The target was the archaeal prefoldin subunit beta.

Target sequence: MNGISPQLQNQITQFQQVQQQLQTVLSQKSQMEAQQKELQRTVEELEKSKGDVYRNVGVLLIKVDDKEALKAELEESLETVGIRIRGLEKQEKDLRAKYEMLQSNINNAMGASARAAPRAAAAKRSDDEEEDD

Starting minibinder sequence: SNEPPVKIRRTILTLDWPGGPEGNPYPDDPDAVLLAVVEAGRRQSRDDPEARAMLEEALPVVERQLAISRAERARRAA

Predicted complex (target, then binder):
Amino acid sequence: MNGISPQLQNQITQFQQVQQQLQTVLSQKSQMEAQQKELQRTVEELEKSKGDVYRNVGVLLIKVDDKEALKAELEESLETVGIRIRGLEKQEKDLRAKYEMLQSNINNAMGASARAAPRAAAAKRSDDEEEDD
Amino acid sequence: SNEPPVKIRRTILTLDWPGGPEGNPYPDDPDAVLLAVVEAGRRQSRDDPEARAMLEEALPVVERQLAISRAERARRAA
């Protein structure tokens, strides 16, 4: 758009960058939340289980001898994932605030540009509306 | 209950036979237990993409373990 000030162009560029950053954070958060849900379900199944439990370590299935040690390991992983999700939520909140601020700045700059331009155009439109009435 | 006796998560498998350990239909046959795990994985993979991925990762390992067990039985029988 020809005629946009350099400051407004910079804010539009920053707005686009914030949108990309937000999508990245949301994707990372979604992946961590899926991991958290799977860990929660795994702990629940381990707690309900009264029989044998096997651990999948990639290429092997290993019978678990100490279910309480396994549960403690899974609960530690849950805590770690929870901390990372809270960090991503803070990043998301900060990016959303920046998104809204840049959007407001862009809207105000576009409104200010419209007020500067419409000094002549608003007079013409008022005349047109009066003539058309 | 109505829950299946073999359940598969990403990092663990649970074997909860009806009636407890005495309800295990394969008490002296670990190969049959492995086959039961594959069957449970196939059932779960219809409705759970993560169970399908786990089954695809585990199936070659299970088949290799079964092949080893069969070869050992054949050597002992000879």

All structures and effects on binding described here were computed, not measured.

## Mutant 1

The binder received Lys7Ile, Arg9Tyr and Leu15Phe. Lys7 and Arg9 had formed salt bridges with target Glu45 and Glu38, respectively, and Leu15 had packed against target Tyr54. The mutant ranked worse than the start and had no reliable pose. Removing positive charges beside an acidic stretch of helix may have contributed.

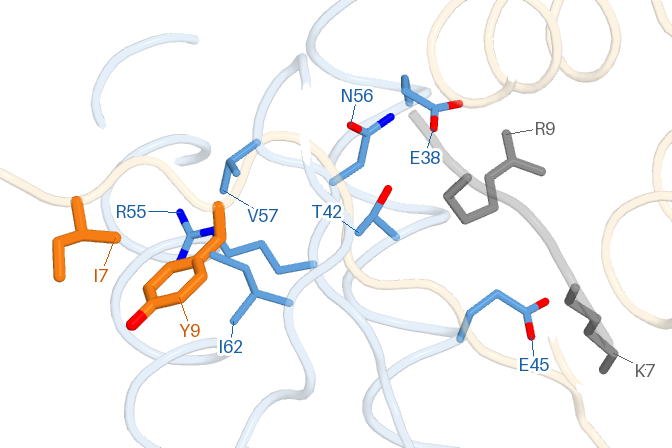
Arg9Tyr and Lys7Ile on the earlier pose, with old side chains gray, new ones orange and target residues, including Glu38 and Glu45, blue. The close-ups each come from a single predicted structure, whose polar contacts are dashed; the text counts only contacts that most of the models share.

## Mutant 2

Leu15His, Asp16Arg and Glu50His were also made on the start. Leu15 had touched target Tyr54, Asp16 had hydrogen-bonded to the target's Ser49–Gly51 loop, and Glu50 had sat near target Glu38. The modelled interface deteriorated sharply, leaving the new contacts uncertain. A long, positive arginine probably could not reproduce aspartate's hydrogen bonds.

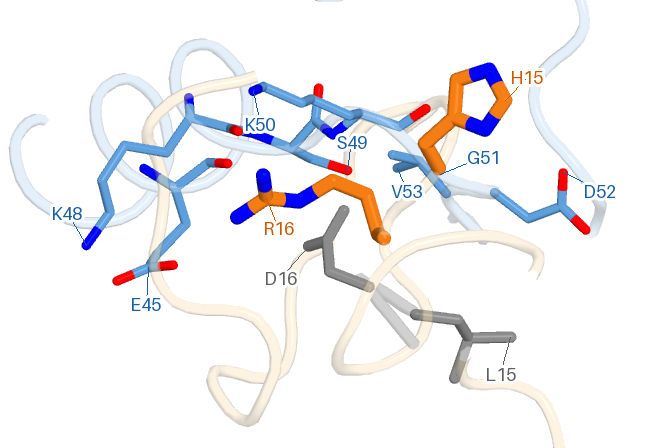
Asp16Arg and Leu15His on the earlier pose, near target Ser49, Lys50 and Asp52.

## Mutant 3

This mutant combined Arg10His, Ile12Asp and Glu50Tyr. Arg10 and Glu50 had lain by target Glu38, while Ile12, in the binder's second strand, had nestled against target Thr42, Leu46 and Val53. It ranked far worse and could not be placed confidently. Burying a charge in that largely nonpolar patch was a likely cost.

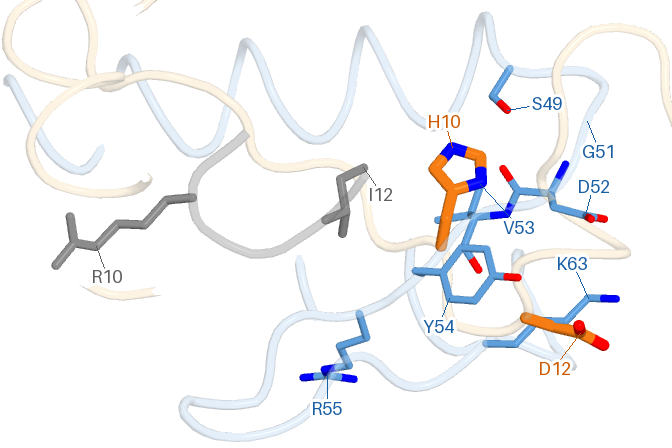
Arg10His and Ile12Asp on the earlier pose, with target Val53, Tyr54 and Arg55.

## Mutant 4

Leu15Ala came with Met54Tyr and Val61Ile in the binder's second helix. Leu15 had touched target Tyr54 and Val61 target Leu60, while Met54 had no stable partner. The ranking was much worse, with no dependable pose. Alanine may have been too small to cover the target's tyrosine ring.

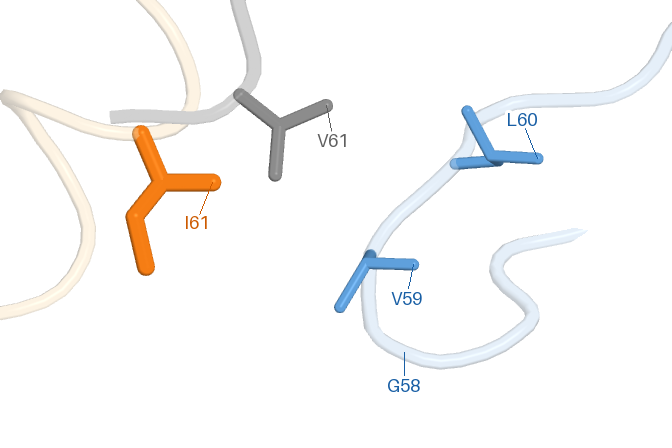
Val61Ile on the earlier pose, beside target Val59 and Leu60.

## Mutant 5

Arg10Gly, Asp16Glu and Val61Ala changed binder residues that had contacted target Glu38, Ser49 and Leu60, respectively. A large deterioration of the modelled interface followed, and the pose was uncertain. Glycine may have loosened the binder's loop, while alanine offered less packing surface.

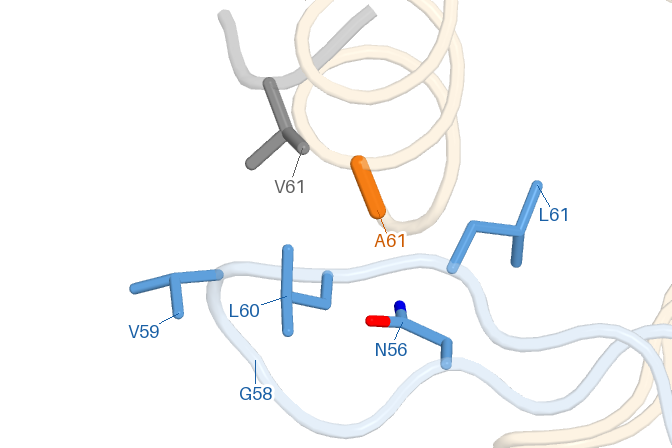
Val61Ala with target Val59, Leu60 and Leu61.

## Mutant 6

The substitutions were Arg9Glu, Leu13Ile and Met54Ser. Arg9 had paired with target Glu38, Leu13 had rested on target Tyr54 and Leu61, and Met54 had made no lasting contact. This mutant ranked worse. Its contacts were unresolved, but glutamate near target Glu38 and Glu45 would plausibly be repelled.

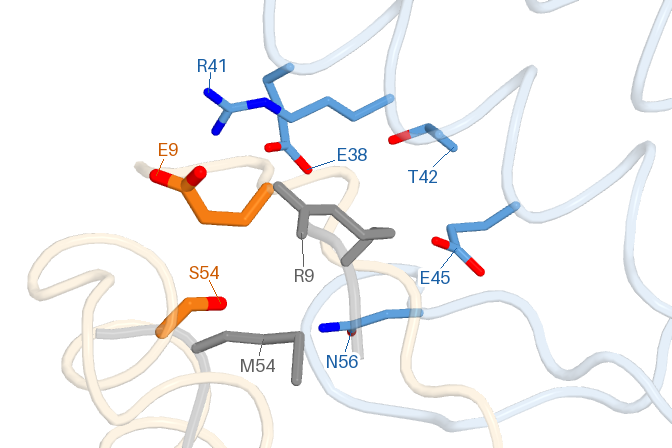
Arg9Glu and Met54Ser on the earlier pose, with target Glu38, Glu45 and Asn56.

## Mutant 7

Lys7His, Val38Ile and Val61Ile were tried together. Lys7 had bridged to target Glu45 and Val61 had touched target Leu60, while Val38, in the binder's first helix, had no persistent target contact. The result ranked worse than the start. Without a trustworthy pose, the contacts did not explain why.

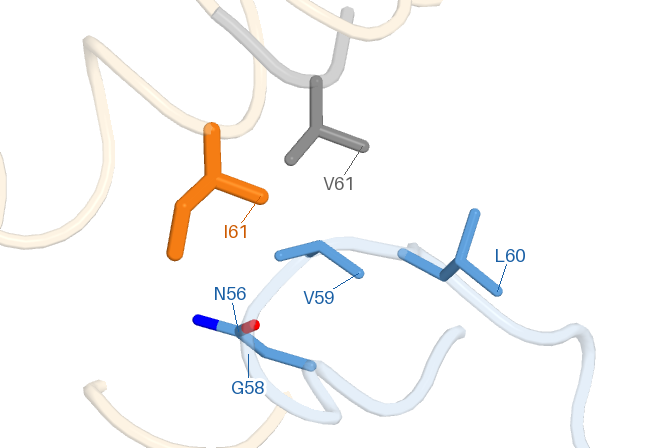
Val61Ile with target Asn56, Val59 and Leu60.

## Mutant 8

Here Lys7His and Val61Ile, at the contacts with target Glu45 and Leu60, were joined by Thr11Gly. Thr11 had shared a backbone hydrogen bond with target Asn56. The modelled interface deteriorated greatly, and no clear pose emerged. Glycine can make the same bond, so added loop flexibility was a possible cause.

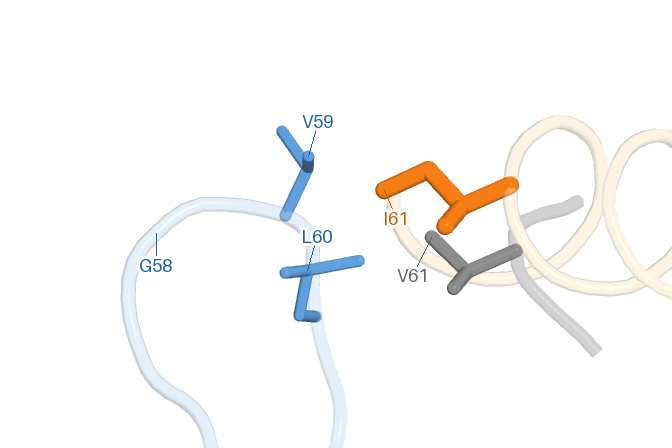
Val61Ile beside target Gly58, Val59 and Leu60.

## Mutant 9

The binder carried Arg10Ala, Leu15Asn and Gln65Met. Arg10 had leaned on target Glu38 and Leu15 on target Tyr54, while Gln65 had only grazed target Leu60. It ranked far worse, with its placement in doubt. Polar asparagine may have been a poor partner for the aromatic ring.

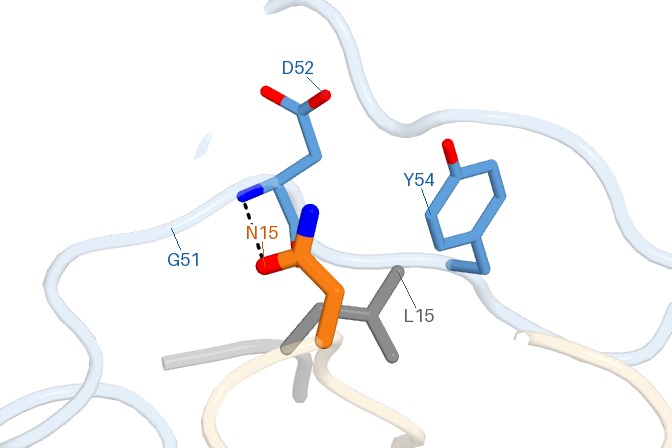
Leu15Asn with target Gly51, Asp52 and Tyr54.

## Mutant 10

Thr11Lys, Met54Gly and Val61Trp came next. Thr11 had bonded to the backbone of target Asn56, Val61 had met target Leu60, and Met54 had lacked a regular partner. The modelled interface deteriorated severely and gave no reliable contacts. Glycine may have destabilised the binder's second helix, and tryptophan may have crowded the target.

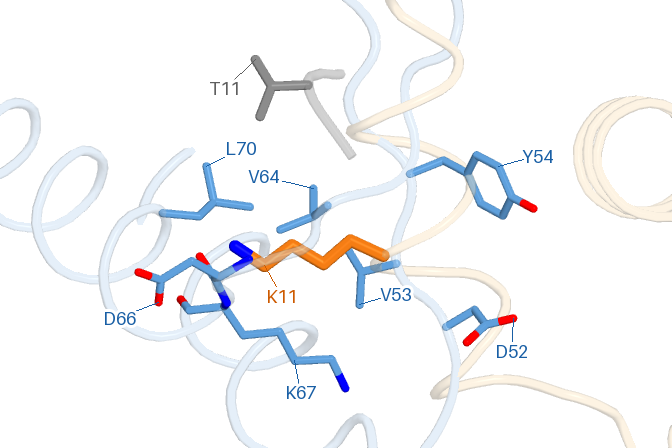
Thr11Lys on the earlier pose, with target Asp52, Val53 and Tyr54.

## Mutant 11

Arg9Gln, Thr14Asn and Asp16Ser altered the binder's salt bridge to target Glu38, its packing against target Ser49 and Val53, and its hydrogen bonds to the Ser49–Gly51 loop. The ranking was far worse and the pose unsettled. Keeping these positions polar was apparently not enough when charge and shape changed.

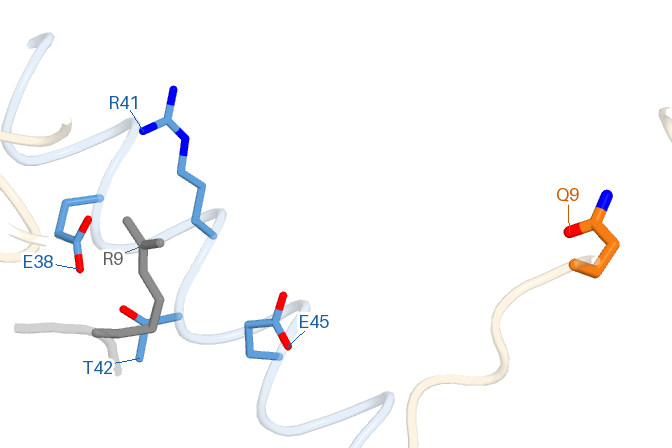
Arg9Gln on the earlier pose, with target Glu38, Arg41, Thr42 and Glu45.

## Mutant 12

Lys7Gly, Arg9Lys and Asp16Glu replaced the binder's partners for target Glu45, Glu38 and Ser49. The modelled interface deteriorated markedly, with no convincing pose. Two substitutions preserved charge, so side-chain geometry may have mattered, or glycine may have weakened the binder's first strand.

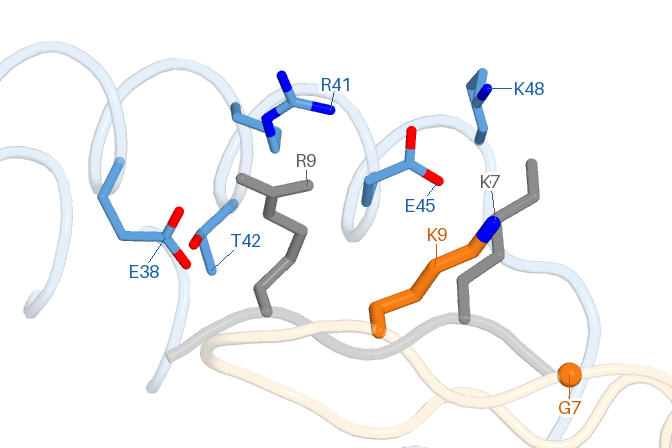
Arg9Lys and Lys7Gly with target Glu38, Glu45 and Lys48.

## Mutant 13

Arg10Gly, Thr11Gly and Val61Ile changed residues that had met target Glu38, Asn56 and Leu60. This combination ranked much worse and could not be positioned reliably. Consecutive glycines probably left the binder's loop too mobile to hold its backbone hydrogen bonds.

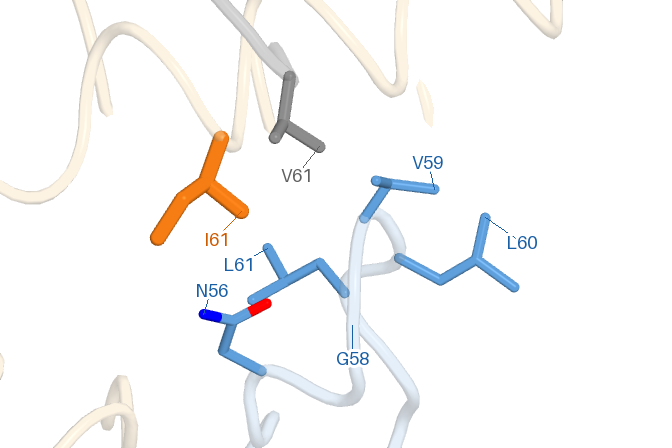
Val61Ile with target Val59, Leu60 and Leu61.

## Mutant 14

Arg10Asn, Thr11Phe and Asp16Phe affected the binder's contacts with target Glu38, Asn56 and the Ser49–Gly51 loop. The mutant ranked far worse, so the start remained the best design so far. The new contacts were uncertain, but bulky rings may have fitted these polar sites poorly.

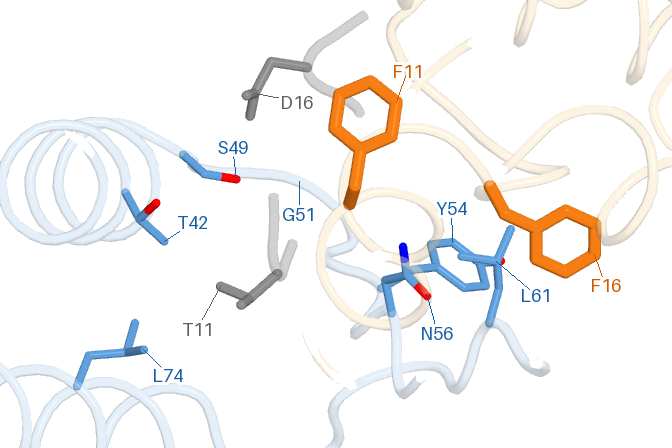
Asp16Phe and Thr11Phe on the earlier pose, with target Ser49, Tyr54 and Asn56.

## Mutant 15

Pro5Ile, Val33Thr and Glu57Arg fell in the binder's first strand, first helix and second helix. None of the old residues had touched the target consistently. The modelled interface improved greatly, and all three substitutions were carried forward in the new best design so far.

Thr33 just brushed target Tyr54, and Ile5 and Arg57 made no stable contact, so direct interactions did not explain the gain. Replacing proline with strand-favoring isoleucine may have steadied the binder, and Glu57Arg may have improved its charge balance, but neither was tested alone.

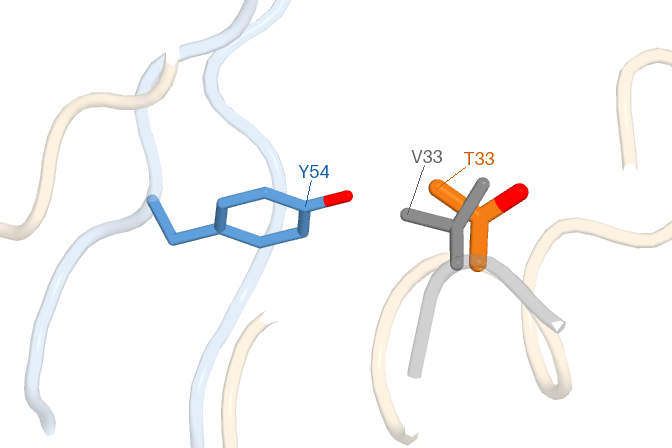
Val33Thr beside target Tyr54, with the old binder laid onto the new pose.

## Mutant 16

Lys7His, Leu15Val and Asp31Ile were added to mutant 15. In that design, Lys7 had packed against target Glu45 without a salt bridge, Leu15 had touched target Asp52 and Tyr54, and Asp31, in the first helix, had no lasting target contact. The mutant ranked better, and its substitutions were kept.

His7 still lay against target Glu45. Val15 retained the backbone hydrogen bond to target Asp52 and the packing with Tyr54, but no longer packed against Asp52. Ile31 found no steady partner, and binder Asp16 lost its hydrogen bonds to the backbone of target Lys50 and Gly51. These contacts did not account for the improvement, although valine's preference for strands may have helped.

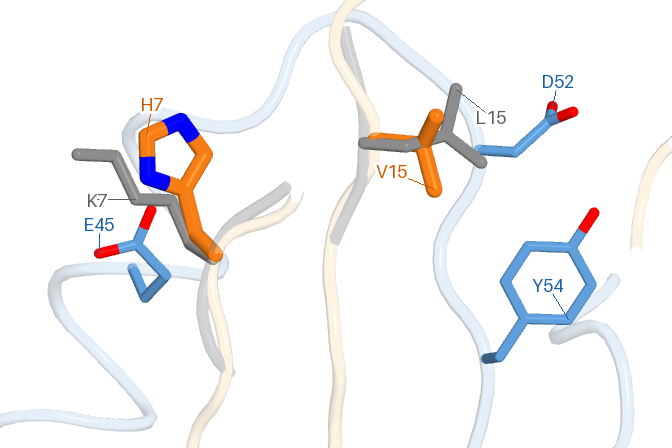
Leu15Val and Lys7His with target Glu45, Asp52 and Tyr54.

## What the predictions favored

Mutant 16 was the best design overall, ranking far better than the start with a confidently predicted interface. It carried Pro5Ile, Lys7His, Leu15Val, Asp31Ile, Val33Thr and Glu57Arg.

Final sequence: SNEPIVHIRRTILTVDWPGGPEGNPYPDDPIATLLAVVEAGRRQSRDDPEARAMLERALPVVERQLAISRAERARRAA

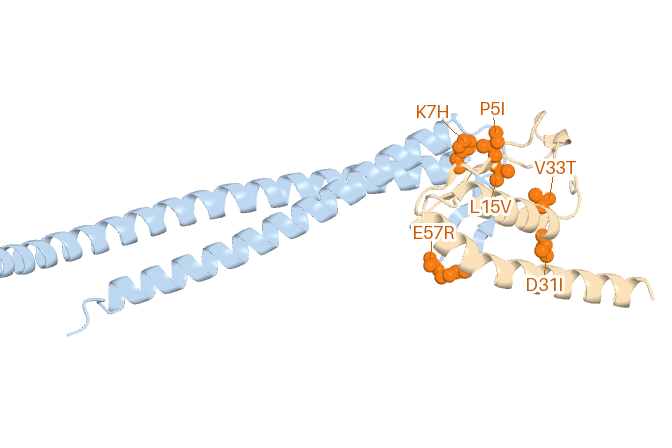
The final complex, with the target pale blue, the binder pale orange and side chains that differ from the start as orange spheres.

The predictions favored a binder strand paired with the target's strand, through backbone hydrogen bonds from binder Thr11, Leu13 and Val15 to target Asn56, Tyr54 and Asp52. Aliphatic side chains suited this stretch: Ile12 against target Thr42, Leu46 and Val53, Leu13 against target Leu61, and Val15 against target Tyr54. The small Thr14 fitted beside target Glu45, Ser49 and Val53. From the binder's helices, nonpolar Leu34, Met54, Ala58 and Val61 together covered target Tyr54, Asn56, Val59 and Leu61.

Along the target's helix, the best model kept the long, positive binder Arg9 paired with target Glu38, and Arg10 bonded to target Glu38 and Asn56. The salt bridge at binder position 7 and the loop hydrogen bonds of Asp16 were dispensable in that design.

Because substitutions always came in threes, advice on single positions remains an inference. The predictions disfavored combinations that replaced binder Arg9, put glycine at positions 10 or 11, charged position 12, or made position 15 tiny, polar or aromatic. Every mutant altering binder Asp16 or Val61 also ranked worse. They favored keeping the paired strand and its nonpolar packing intact while varying the positions around it.